Researcher: This site mixes greasy side chains, scattered charges and a strand with backbone groups available for pairing. How does one small protein satisfy all three? The target is an AMP-activated protein kinase glycogen-binding domain-containing protein from an unclassified Cellulosilyticum.

Target sequence: MALFVCKDIKDIKIQEIYIIGSLNGCQHNKDILLKVGDTWCINLHLPDGIYFYKYVVNQYIKLNDPTSEKYALDEQNEMWSIVRIRDNQISNPVLKDTMHIQKYIITNRLWHDISENFTQKVINLKTDRKVCLGIKLQMQVGLHQITVLWYEPSMSLYHISEHTFYGETHRKEEFQTKWFCLDLSQKQREYPEGVWIIRVFINGYYKLQDYFRLSHEPSFKVR

The starting 63-residue minibinder: MSLKDVFSKEELEKMYESIDDPRFRRELKKQFEGELKGESVLKGFSFPRNYTPEEYEKYFRKR

Backbone model:
Amino acid sequence: MALFVCKDIKDIKIQEIYIIGSLNGCQHNKDILLKVGDTWCINLHLPDGIYFYKYVVNQYIKLNDPTSEKYALDEQNEMWSIVRIRDNQISNPVLKDTMHIQKYIITNRLWHDISENFTQKVINLKTDRKVCLGIKLQMQVGLHQITVLWYEPSMSLYHISEHTFYGETHRKEEFQTKWFCLDLSQKQREYPEGVWIIRVFINGYYKLQDYFRLSHEPSFKVR
Amino acid sequence: MSLKDVFSKEELEKMYESIDDPRFRRELKKQFEGELKGESVLKGFSFPRNYTPEEYEKYFRKR
């Protein structure tokens, strides 16, 4: 039996994980992982071959396997993890391709260079048109997907941002900044006041959690 | 990097035979053919996507 393993995610209470892909016709809620210690596991009977897959965590969080050797895009620009099955087992050790986050900020606008900027912990709903997460990355070659989970003060998952891109580098230490924003001026959506949480993944690997406050009260009050 | 540099010809042939979903089979073929021509179809790719849990239920779970 081929053993698929997904690690427990710090800061997130996982209620359910299932696997989808070419291995099961992309059927949701079919192949459900079992919790074993601090990991989640499933054994699948798979003929020898190459398969595309990803995990779905708590019904809404699509995550690739960070230990996968390679990723591919489908015709809908969705990113999938690739695995080789030999003798009903995963046949290769998977080389982890880890993209490093050098710096990040939470702010009310886009910046060209975030190196000398600081996180704005309070975003003013009266004056700020958006809240933005800027992530400065040490670029690595290949397909990458950044997933940002936005949690509202109720701790409900409010919004999911993904950026899938092909990384290129002319040198080992090349850096780029990727931006993720919520449009606070959009009248069709409500943005509850209070403490919001962001959680960031790269290729399914959990990178960070941080907080910001949405408020109608300007930050200069009493200060 | 080419798929044939990582997988044997026999493995690739078995892969084509084992994949029932045409969207995965087609993507692998395009990637393979592009690498044979020395033209990466992935160079410059960048695709942002934003959605709510409700949009996920409506558009992604049911496809």

Modeller: Its first two helices cover target Ile50, Phe52 and Trp80, its strand pairs with target Ile160 through Tyr166, and its third helix lies against target Tyr60 and Lys62. All structures and binding effects here are computed, with no laboratory measurement behind them.

Researcher: Take Phe24Met + Leu28Phe, in the binder's second helix. Phe24 touches target Ser22, Cys26, Phe52 and Trp80; Leu28 touches only Phe52. How does this mutant compare with the start?

Modeller: It is predicted to bind more tightly and becomes the current lead. Phe28 reaches target Phe52, Ala72, Leu73, Asp74 and Trp80. Met24 keeps Phe52 and Trp80, adding Asp74 and a backbone hydrogen bond to Glu75. A ring beside a flexible chain may fill this aromatic patch better, though the credit is shared.

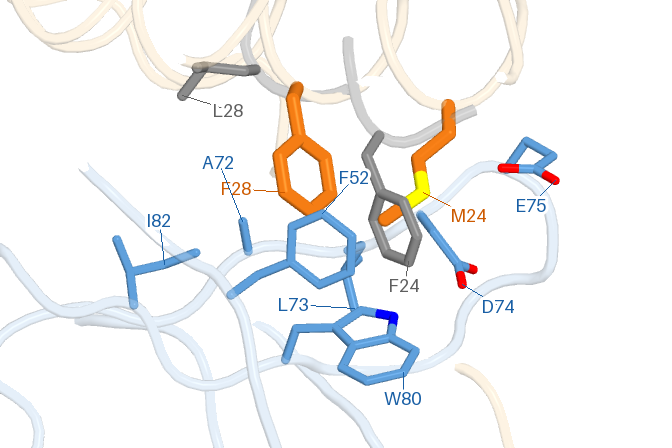
Phe24Met + Leu28Phe near target Phe52 and Trp80, with old side chains gray, new ones orange and target residues blue. These views use one predicted model apiece and draw its polar contacts as dashes; the text goes by what most predictions agree on, which may be fewer bonds.

Researcher: Next is Leu42Ile + Phe47Met + Arg49His + Asn50Glu. The binder's loop residue Leu42 touches target Leu143 and Tyr166. On its strand, Phe47 touches target Asn77, Arg49 forms salt bridges with Glu78 and Glu162, and Asn50 hydrogen-bonds to His159 and Ser161. An upgrade?

Modeller: No, a large predicted downgrade, with no dependable placement on the target. Histidine is shorter than arginine and mostly uncharged, so lost salt bridges are one possible cause.

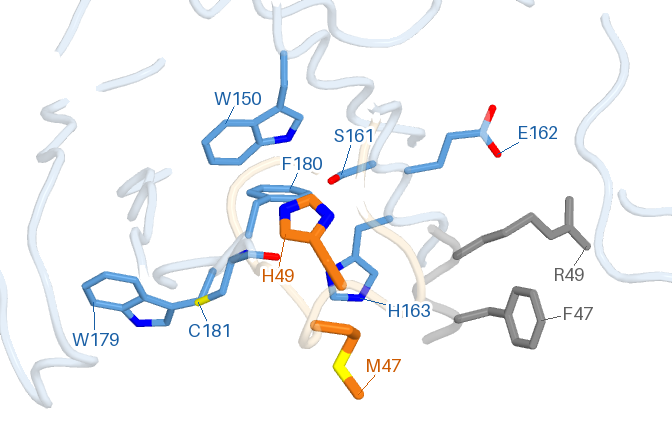
Arg49His and Phe47Met in an overlay with target Ser161, Glu162 and His163.

Researcher: In Phe7Gln + Met24Ala, the old Phe7 rests on target Ile50, Lys70, Ile82 and Arg84, and Met24 on Phe52, Asp74 and Trp80. Beneficial, detrimental or neutral?

Modeller: Detrimental, by prediction. Gln7 holds no lasting contact, and Ala24 keeps only target Phe52. One replacement adds polarity and the other removes bulk, so both probably bury less hydrophobic surface.

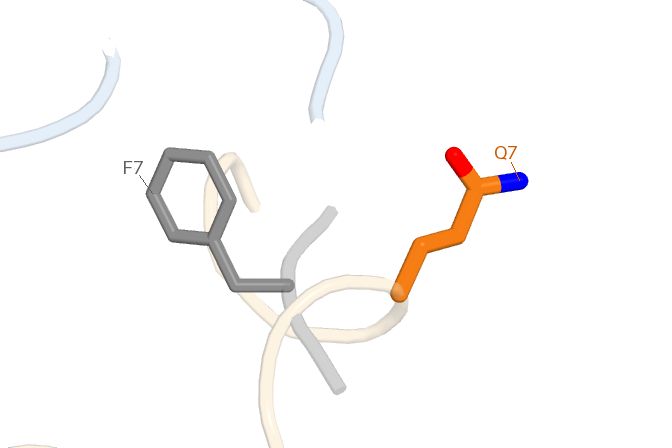
Phe7Gln in an overlay, with no target residue drawn.

Researcher: Leu42Ile + Asn50Tyr alters the leucine against target Leu143 and Tyr166 and the asparagine bonded to His159 and Ser161. Is complex formation favoured?

Modeller: Strongly disfavoured in the model, which finds no reliable arrangement. Isoleucine branches close to the backbone, and tyrosine may be too large for a compact polar site; either could be responsible.

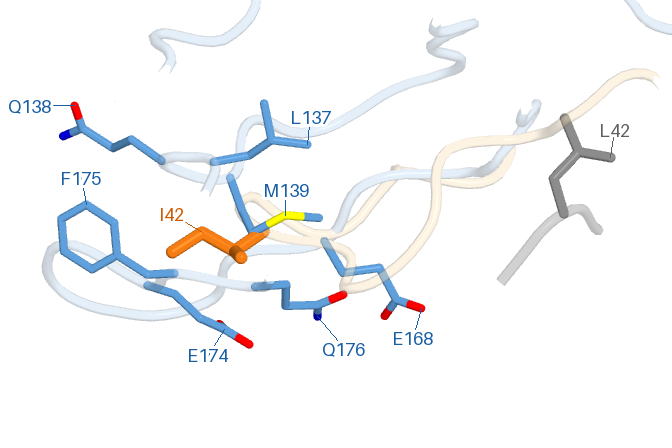
Leu42Ile in an overlay with target Leu137, Met139 and Phe175.

Researcher: Consider Gln31Asp + Lys43Leu + Tyr51Lys + Phe60Met. Gln31 hydrogen-bonds to the backbone of target Leu73, and Lys43 touches Glu168. The binder's Tyr51 pairs with target Ile160 and hydrogen-bonds to Glu162, while Phe60 touches Lys62. Harmful or helpful?

Modeller: Very harmful, the prediction suggests, and the binding mode is uncertain. Aspartate cannot ordinarily donate glutamine's hydrogen bond, and Lys51 could put positive charge near target Lys62, but neither explanation is isolated.

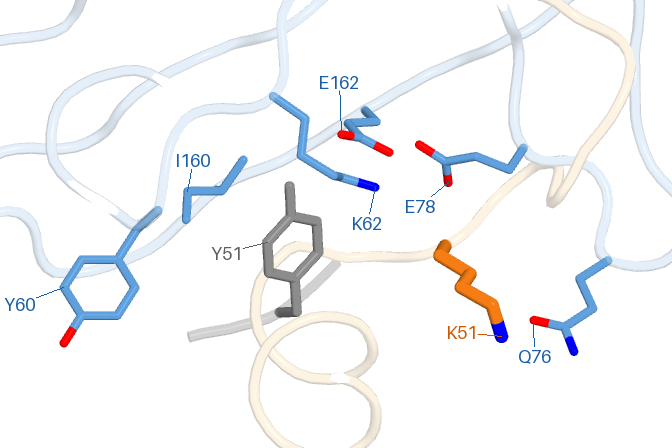
Tyr51Lys in an overlay with target Lys62, Ile160 and Glu162.

Researcher: Now Leu12Phe + Arg23Ile + Phe47Val + Arg49Leu. The old residues meet, respectively, target Ile50, Glu75, Asn77 and the Glu78 and Glu162 pair. How does it bind relative to the current lead?

Modeller: Far more weakly, as modelled, without a trustworthy complex. Two arginines beside acidic target residues become hydrocarbons, which plausibly leaves those charges without partners.

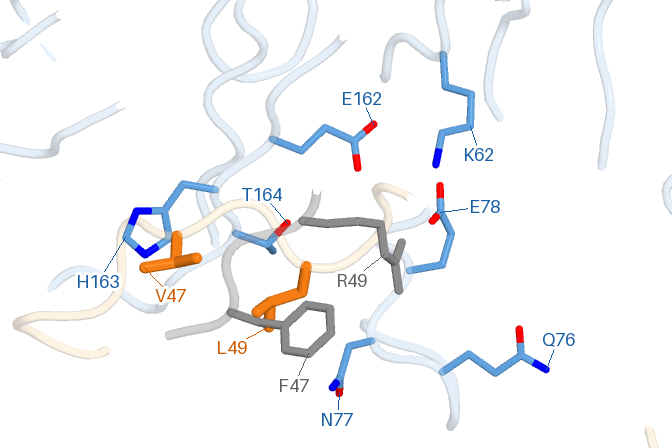
Arg49Leu and Phe47Val in an overlay with target Asn77, Glu78 and Glu162.

Researcher: Suppose we swap in Arg49Phe + Pro53Ala. Arg49 bridges those two glutamates, and Pro53, in the third helix, rests on target Tyr60 and Leu157. Is that an upgrade?

Modeller: No, a steep computed downgrade, and no convincing orientation emerges. Every mutant so far without a positive charge at binder position 49 fares badly, although losing proline's packing and rigidity could also matter.

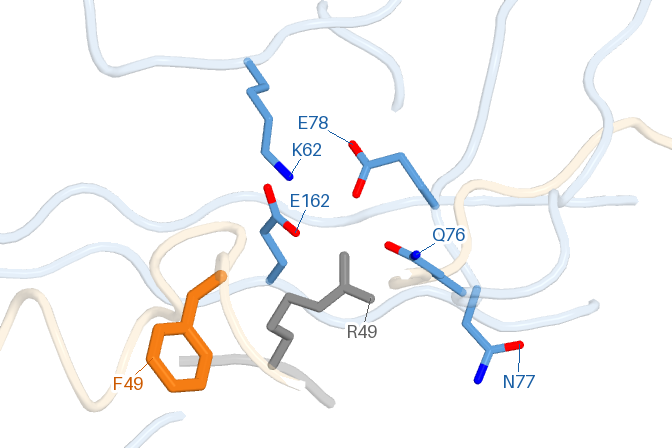
Arg49Phe in an overlay with target Lys62, Glu78 and Glu162.

Researcher: For Met15Phe + Tyr51Met, the first helix's Met15 touches target Ile50. The strand's Tyr51 packs against target Ile160 and Glu162 and hydrogen-bonds to both. Which label fits?

Modeller: Beneficial in the prediction, so both replacements enter the current lead. Phe15 spreads across target Ile50, Tyr51 and Phe52. Met51 loses the Glu162 contacts but keeps the backbone pairing with Ile160, and binder Lys14 gains a hydrogen bond to target Asp48's backbone. Broader hydrophobic coverage may outweigh the loss, and the binder's tyrosine appears dispensable here.

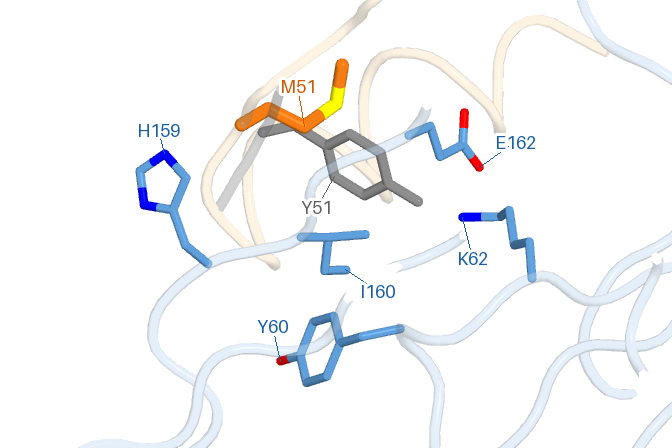
Tyr51Met beside target Lys62, Ile160 and Glu162.

Researcher: Take Val6Leu + Ser40Asn + Asn50Asp + Glu57Asp. Val6 makes a backbone hydrogen bond to target Arg84, Ser40 touches Tyr166, Asn50 now hydrogen-bonds only to Ser161, and Glu57 touches Tyr60. Favoured or disfavoured?

Modeller: Favoured, computationally, and all four join the current lead. The old contacts persist, while Leu6 adds target Glu69, Asp50 adds a hydrogen bond to His159, and Asp57 forms a salt bridge with Lys62. Binder Phe60 also gains target His28 and Val56. Short carboxylates may suit these polar partners, but no single replacement can claim the gain.

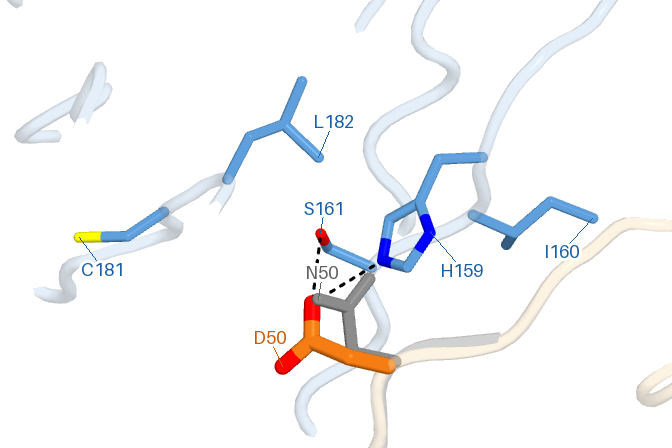
Asn50Asp beside target His159 and Ser161.

Researcher: Next comes Phe47Arg + Pro48Val + Thr52Glu + Tyr56Arg. Phe47 touches target Asn77, Pro48 touches His163, and Thr52 grazes Tyr158, His159 and Arg189. Tyr56 contacts target Lys62, Ile160 and Glu162. Helpful or harmful?

Modeller: Predicted to be very harmful. The binder sits differently, Val48 just brushes target Gly25, and the other three hold no stable contacts. Trading two packing rings for charges probably unsettles the strand and third helix.

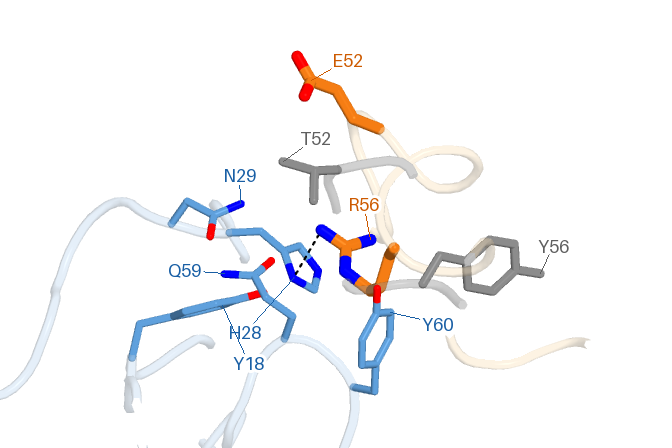
Tyr56Arg and Thr52Glu in an overlay with target Tyr18, His28 and Tyr60.

Researcher: In Glu27Arg + Asp50Val, Glu27 lies against target Asp74 and Glu75, and Asp50 bonds to His159 and Ser161. How does binding compare?

Modeller: It is expected to be much weaker. Arg27 pairs with target Glu174 instead of those nearby acids, Val50 lands on target Tyr51, and the salt bridge from binder Asp57 disappears. These distant partners suggest a displaced binder, perhaps because valine's side chain cannot hydrogen-bond.

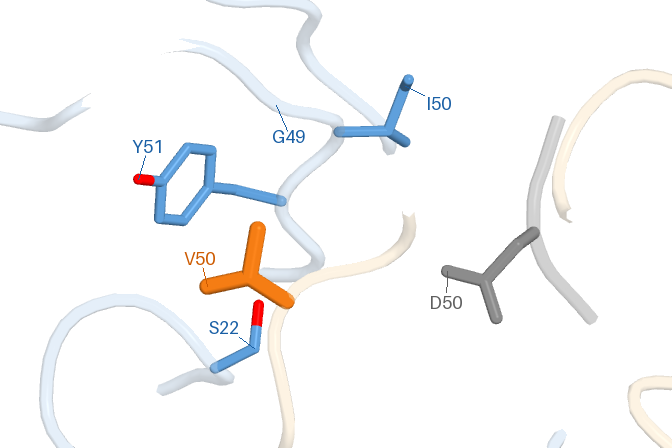
Asp50Val in an overlay with target Ile50 and Tyr51.

Researcher: What about Leu6Asn + Ser18Ala + Phe32Leu + Arg63Asn? Leu6 meets target Glu69 and Arg84, Ser18 skims Ile50, and Phe32 covers Lys70, Ala72 and Ile82. Arg63 touches target Trp80 and forms a salt bridge with Asp74. An upgrade?

Modeller: No, more of a wash in the model, so the current lead stays. Asn6 keeps the backbone bond to target Arg84, Ala18 has no regular partner, Leu32 keeps only Ile82, and Asn63 hydrogen-bonds to Gln76. New salt bridges from binder Asp5 to target Arg84 and Arg86 may offset the losses.

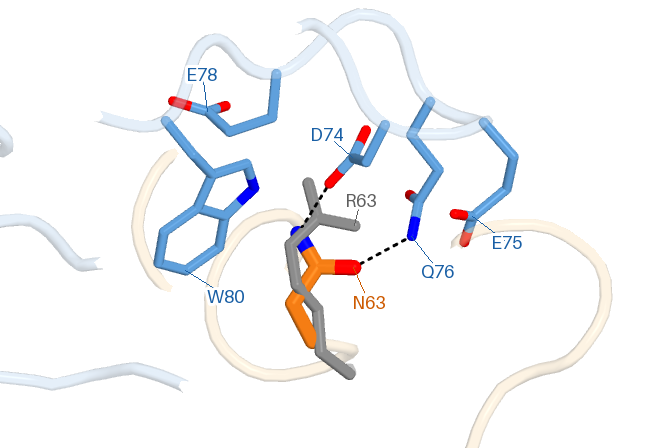
Arg63Asn near target Asp74, Gln76 and Trp80.

Researcher: Glu11Asp + Phe15Tyr alters the first helix. Glu11 touches target Ile50 and bridges Arg84 and Arg86; Phe15 covers target Ile50, Tyr51 and Phe52. Your label?

Modeller: Strongly detrimental, as computed. Asp11 retains only target Arg84, and Tyr15 loses Phe52. The shorter acid presumably lacks reach, while the added hydroxyl may fit poorly against a hydrophobic surface. Even conservative replacements can be costly together.

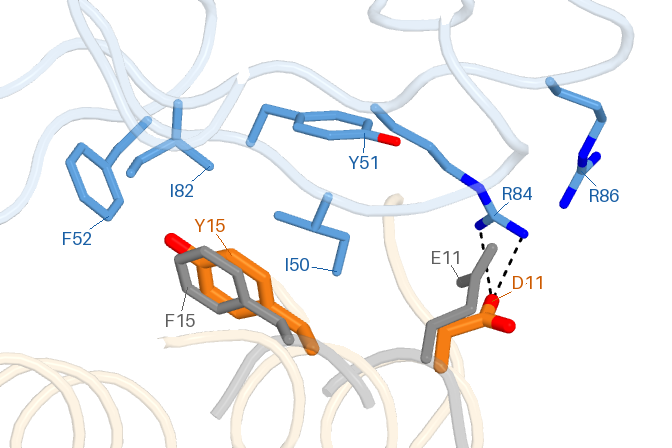
Phe15Tyr and Glu11Asp near target Ile50, Phe52, Arg84 and Arg86.

Researcher: Consider Ile19Leu + Phe28Leu + Arg49Lys + Asp57Gln. Ile19 grazes target Phe52, and Phe28 fills the patch around Phe52 and Trp80. Arg49 bridges target Glu78 and Glu162, and Asp57 meets Tyr60 and Lys62. Is the complex favoured?

Modeller: Heavily disfavoured, by prediction, with no credible docking. Lysine preserves the charge, so the lost ring at 28 and lost acid at 57 seem likelier causes, though this mutant cannot separate them.

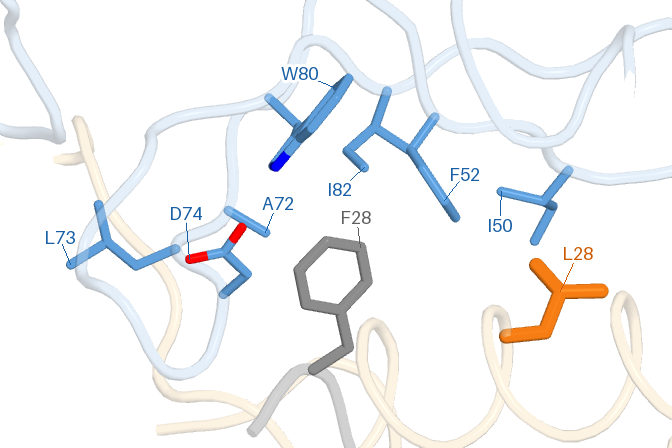
Phe28Leu in an overlay with target Phe52, Ala72 and Trp80.

Researcher: Pro48Lys + Arg49Lys replaces the strand's proline on target His163 and its arginine between Glu78 and Glu162. Harmful or helpful?

Modeller: Neither, apparently; predicted binding is about the same, and the current lead is kept. Lys48 still touches target His163, while Lys49 retains both salt bridges and the backbone pairing. Position 49 seems to need a long positive side chain rather than arginine specifically.

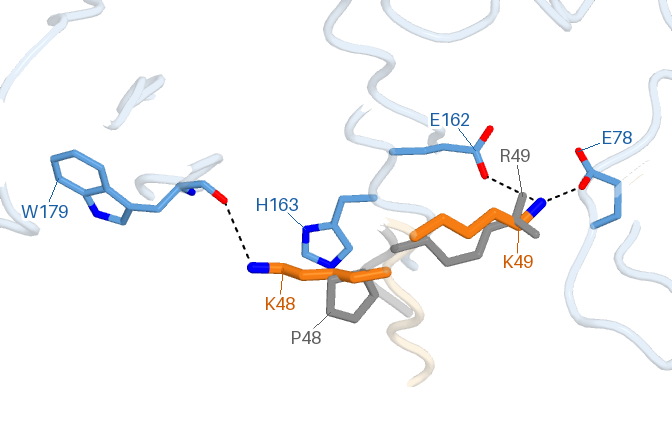
Arg49Lys and Pro48Lys beside target Glu78, Glu162 and His163.

Researcher: Phe15Arg + Tyr56Glu changes the ring over target Ile50, Tyr51 and Phe52, and the ring against Lys62, Ile160 and Glu162. How does this one compare?

Modeller: Modelled binding is far weaker, and the binder's location is unresolved. Arg15 would bring charge to a greasy surface, and Glu56 could repel target Glu162, so both are plausible liabilities.

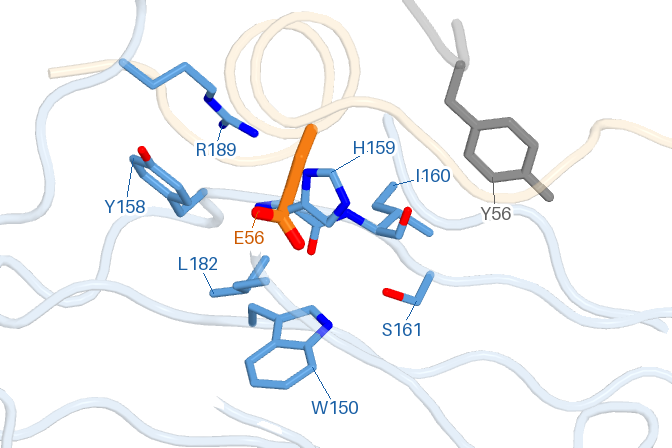
Tyr56Glu in an overlay with target Tyr158, His159 and Ile160.

Researcher: Suppose we use Phe28Leu + Gln31Asn. Phe28 spans target Phe52, Ala72, Leu73, Asp74 and Trp80, and Gln31 packs on Leu73 and hydrogen-bonds to its backbone. An upgrade?

Modeller: No, a major predicted downgrade. Leu28 touches only target Ala72, and Asn31 loses the hydrogen bond, hardly reaching Leu73. Shrinking both probably loosens the second helix, consistent with the earlier gain when Phe28 arrives alongside Met24.

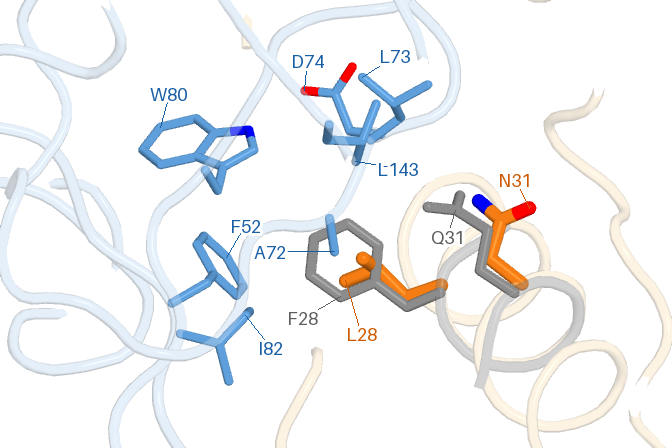
Phe28Leu and Gln31Asn near target Phe52, Ala72, Leu73 and Trp80.

Researcher: In Leu12Glu + Glu27Gln, the old Leu12 rests on target Ile50, and Glu27 on Asp74 and Glu75. Beneficial, detrimental or neutral?

Modeller: Detrimental, according to the model. Gln27 keeps both contacts, whereas Glu12 comes away from target Ile50, and binder Phe60 loses target Val56. Exchanging a hydrophobic contact for a charge is the likelier cause.

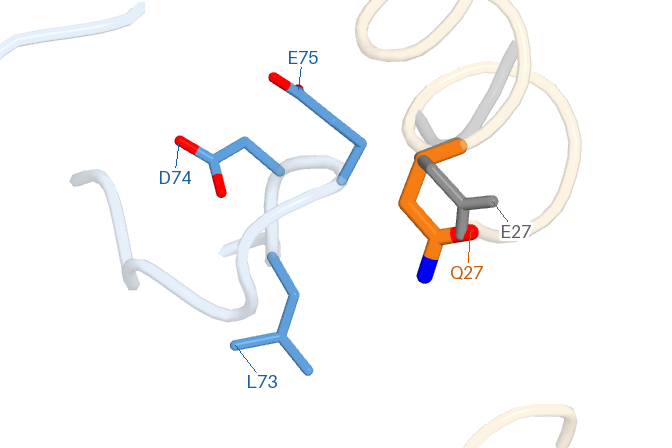
Glu27Gln beside target Leu73, Asp74 and Glu75.

Researcher: Which design is best overall?

Modeller: The one carrying Val6Leu + Met15Phe + Phe24Met + Leu28Phe + Ser40Asn + Asn50Asp + Tyr51Met + Glu57Asp. It is predicted to bind far better than the start, with a confidently modelled interface.

Its sequence: MSLKDLFSKEELEKFYESIDDPRMRREFKKQFEGELKGENVLKGFSFPRDMTPEEYDKYFRKR

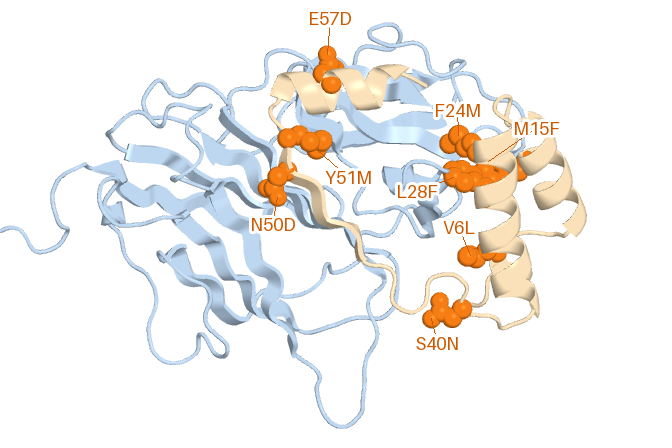
The whole final complex, target pale blue and binder pale orange, with side chains that differ from the start as orange spheres.

Researcher: What does this target want from a binder?

Modeller: The predictions favor broad hydrophobic coverage of target Ile50, Phe52 and Trp80, supplied by binder Phe7, Leu12, Phe15, Met24 and Phe28. They favor polar side chains with enough reach, such as Glu11 for target Arg84 and Arg86, and Gln31 for the Leu73 backbone.

Along the binder's strand, they favor intact backbone pairing, Phe47 against target Asn77, arginine or lysine at 49 for target Glu78 and Glu162, and aspartate or asparagine at 50 for target His159 and Ser161. In the third helix, binder Tyr56 and Asp57 meet target Lys62, and Phe60 packs widely, including against target Val56 and Trp80.

They argue against charged or polar groups at binder positions 7, 12 and 15, shorter side chains at 11, 28 and 31, losing the charge at 49, hydrophobic residues at 50, and charges at 47 and 56. Because every mutant combines replacements, each of these preferences remains an inference.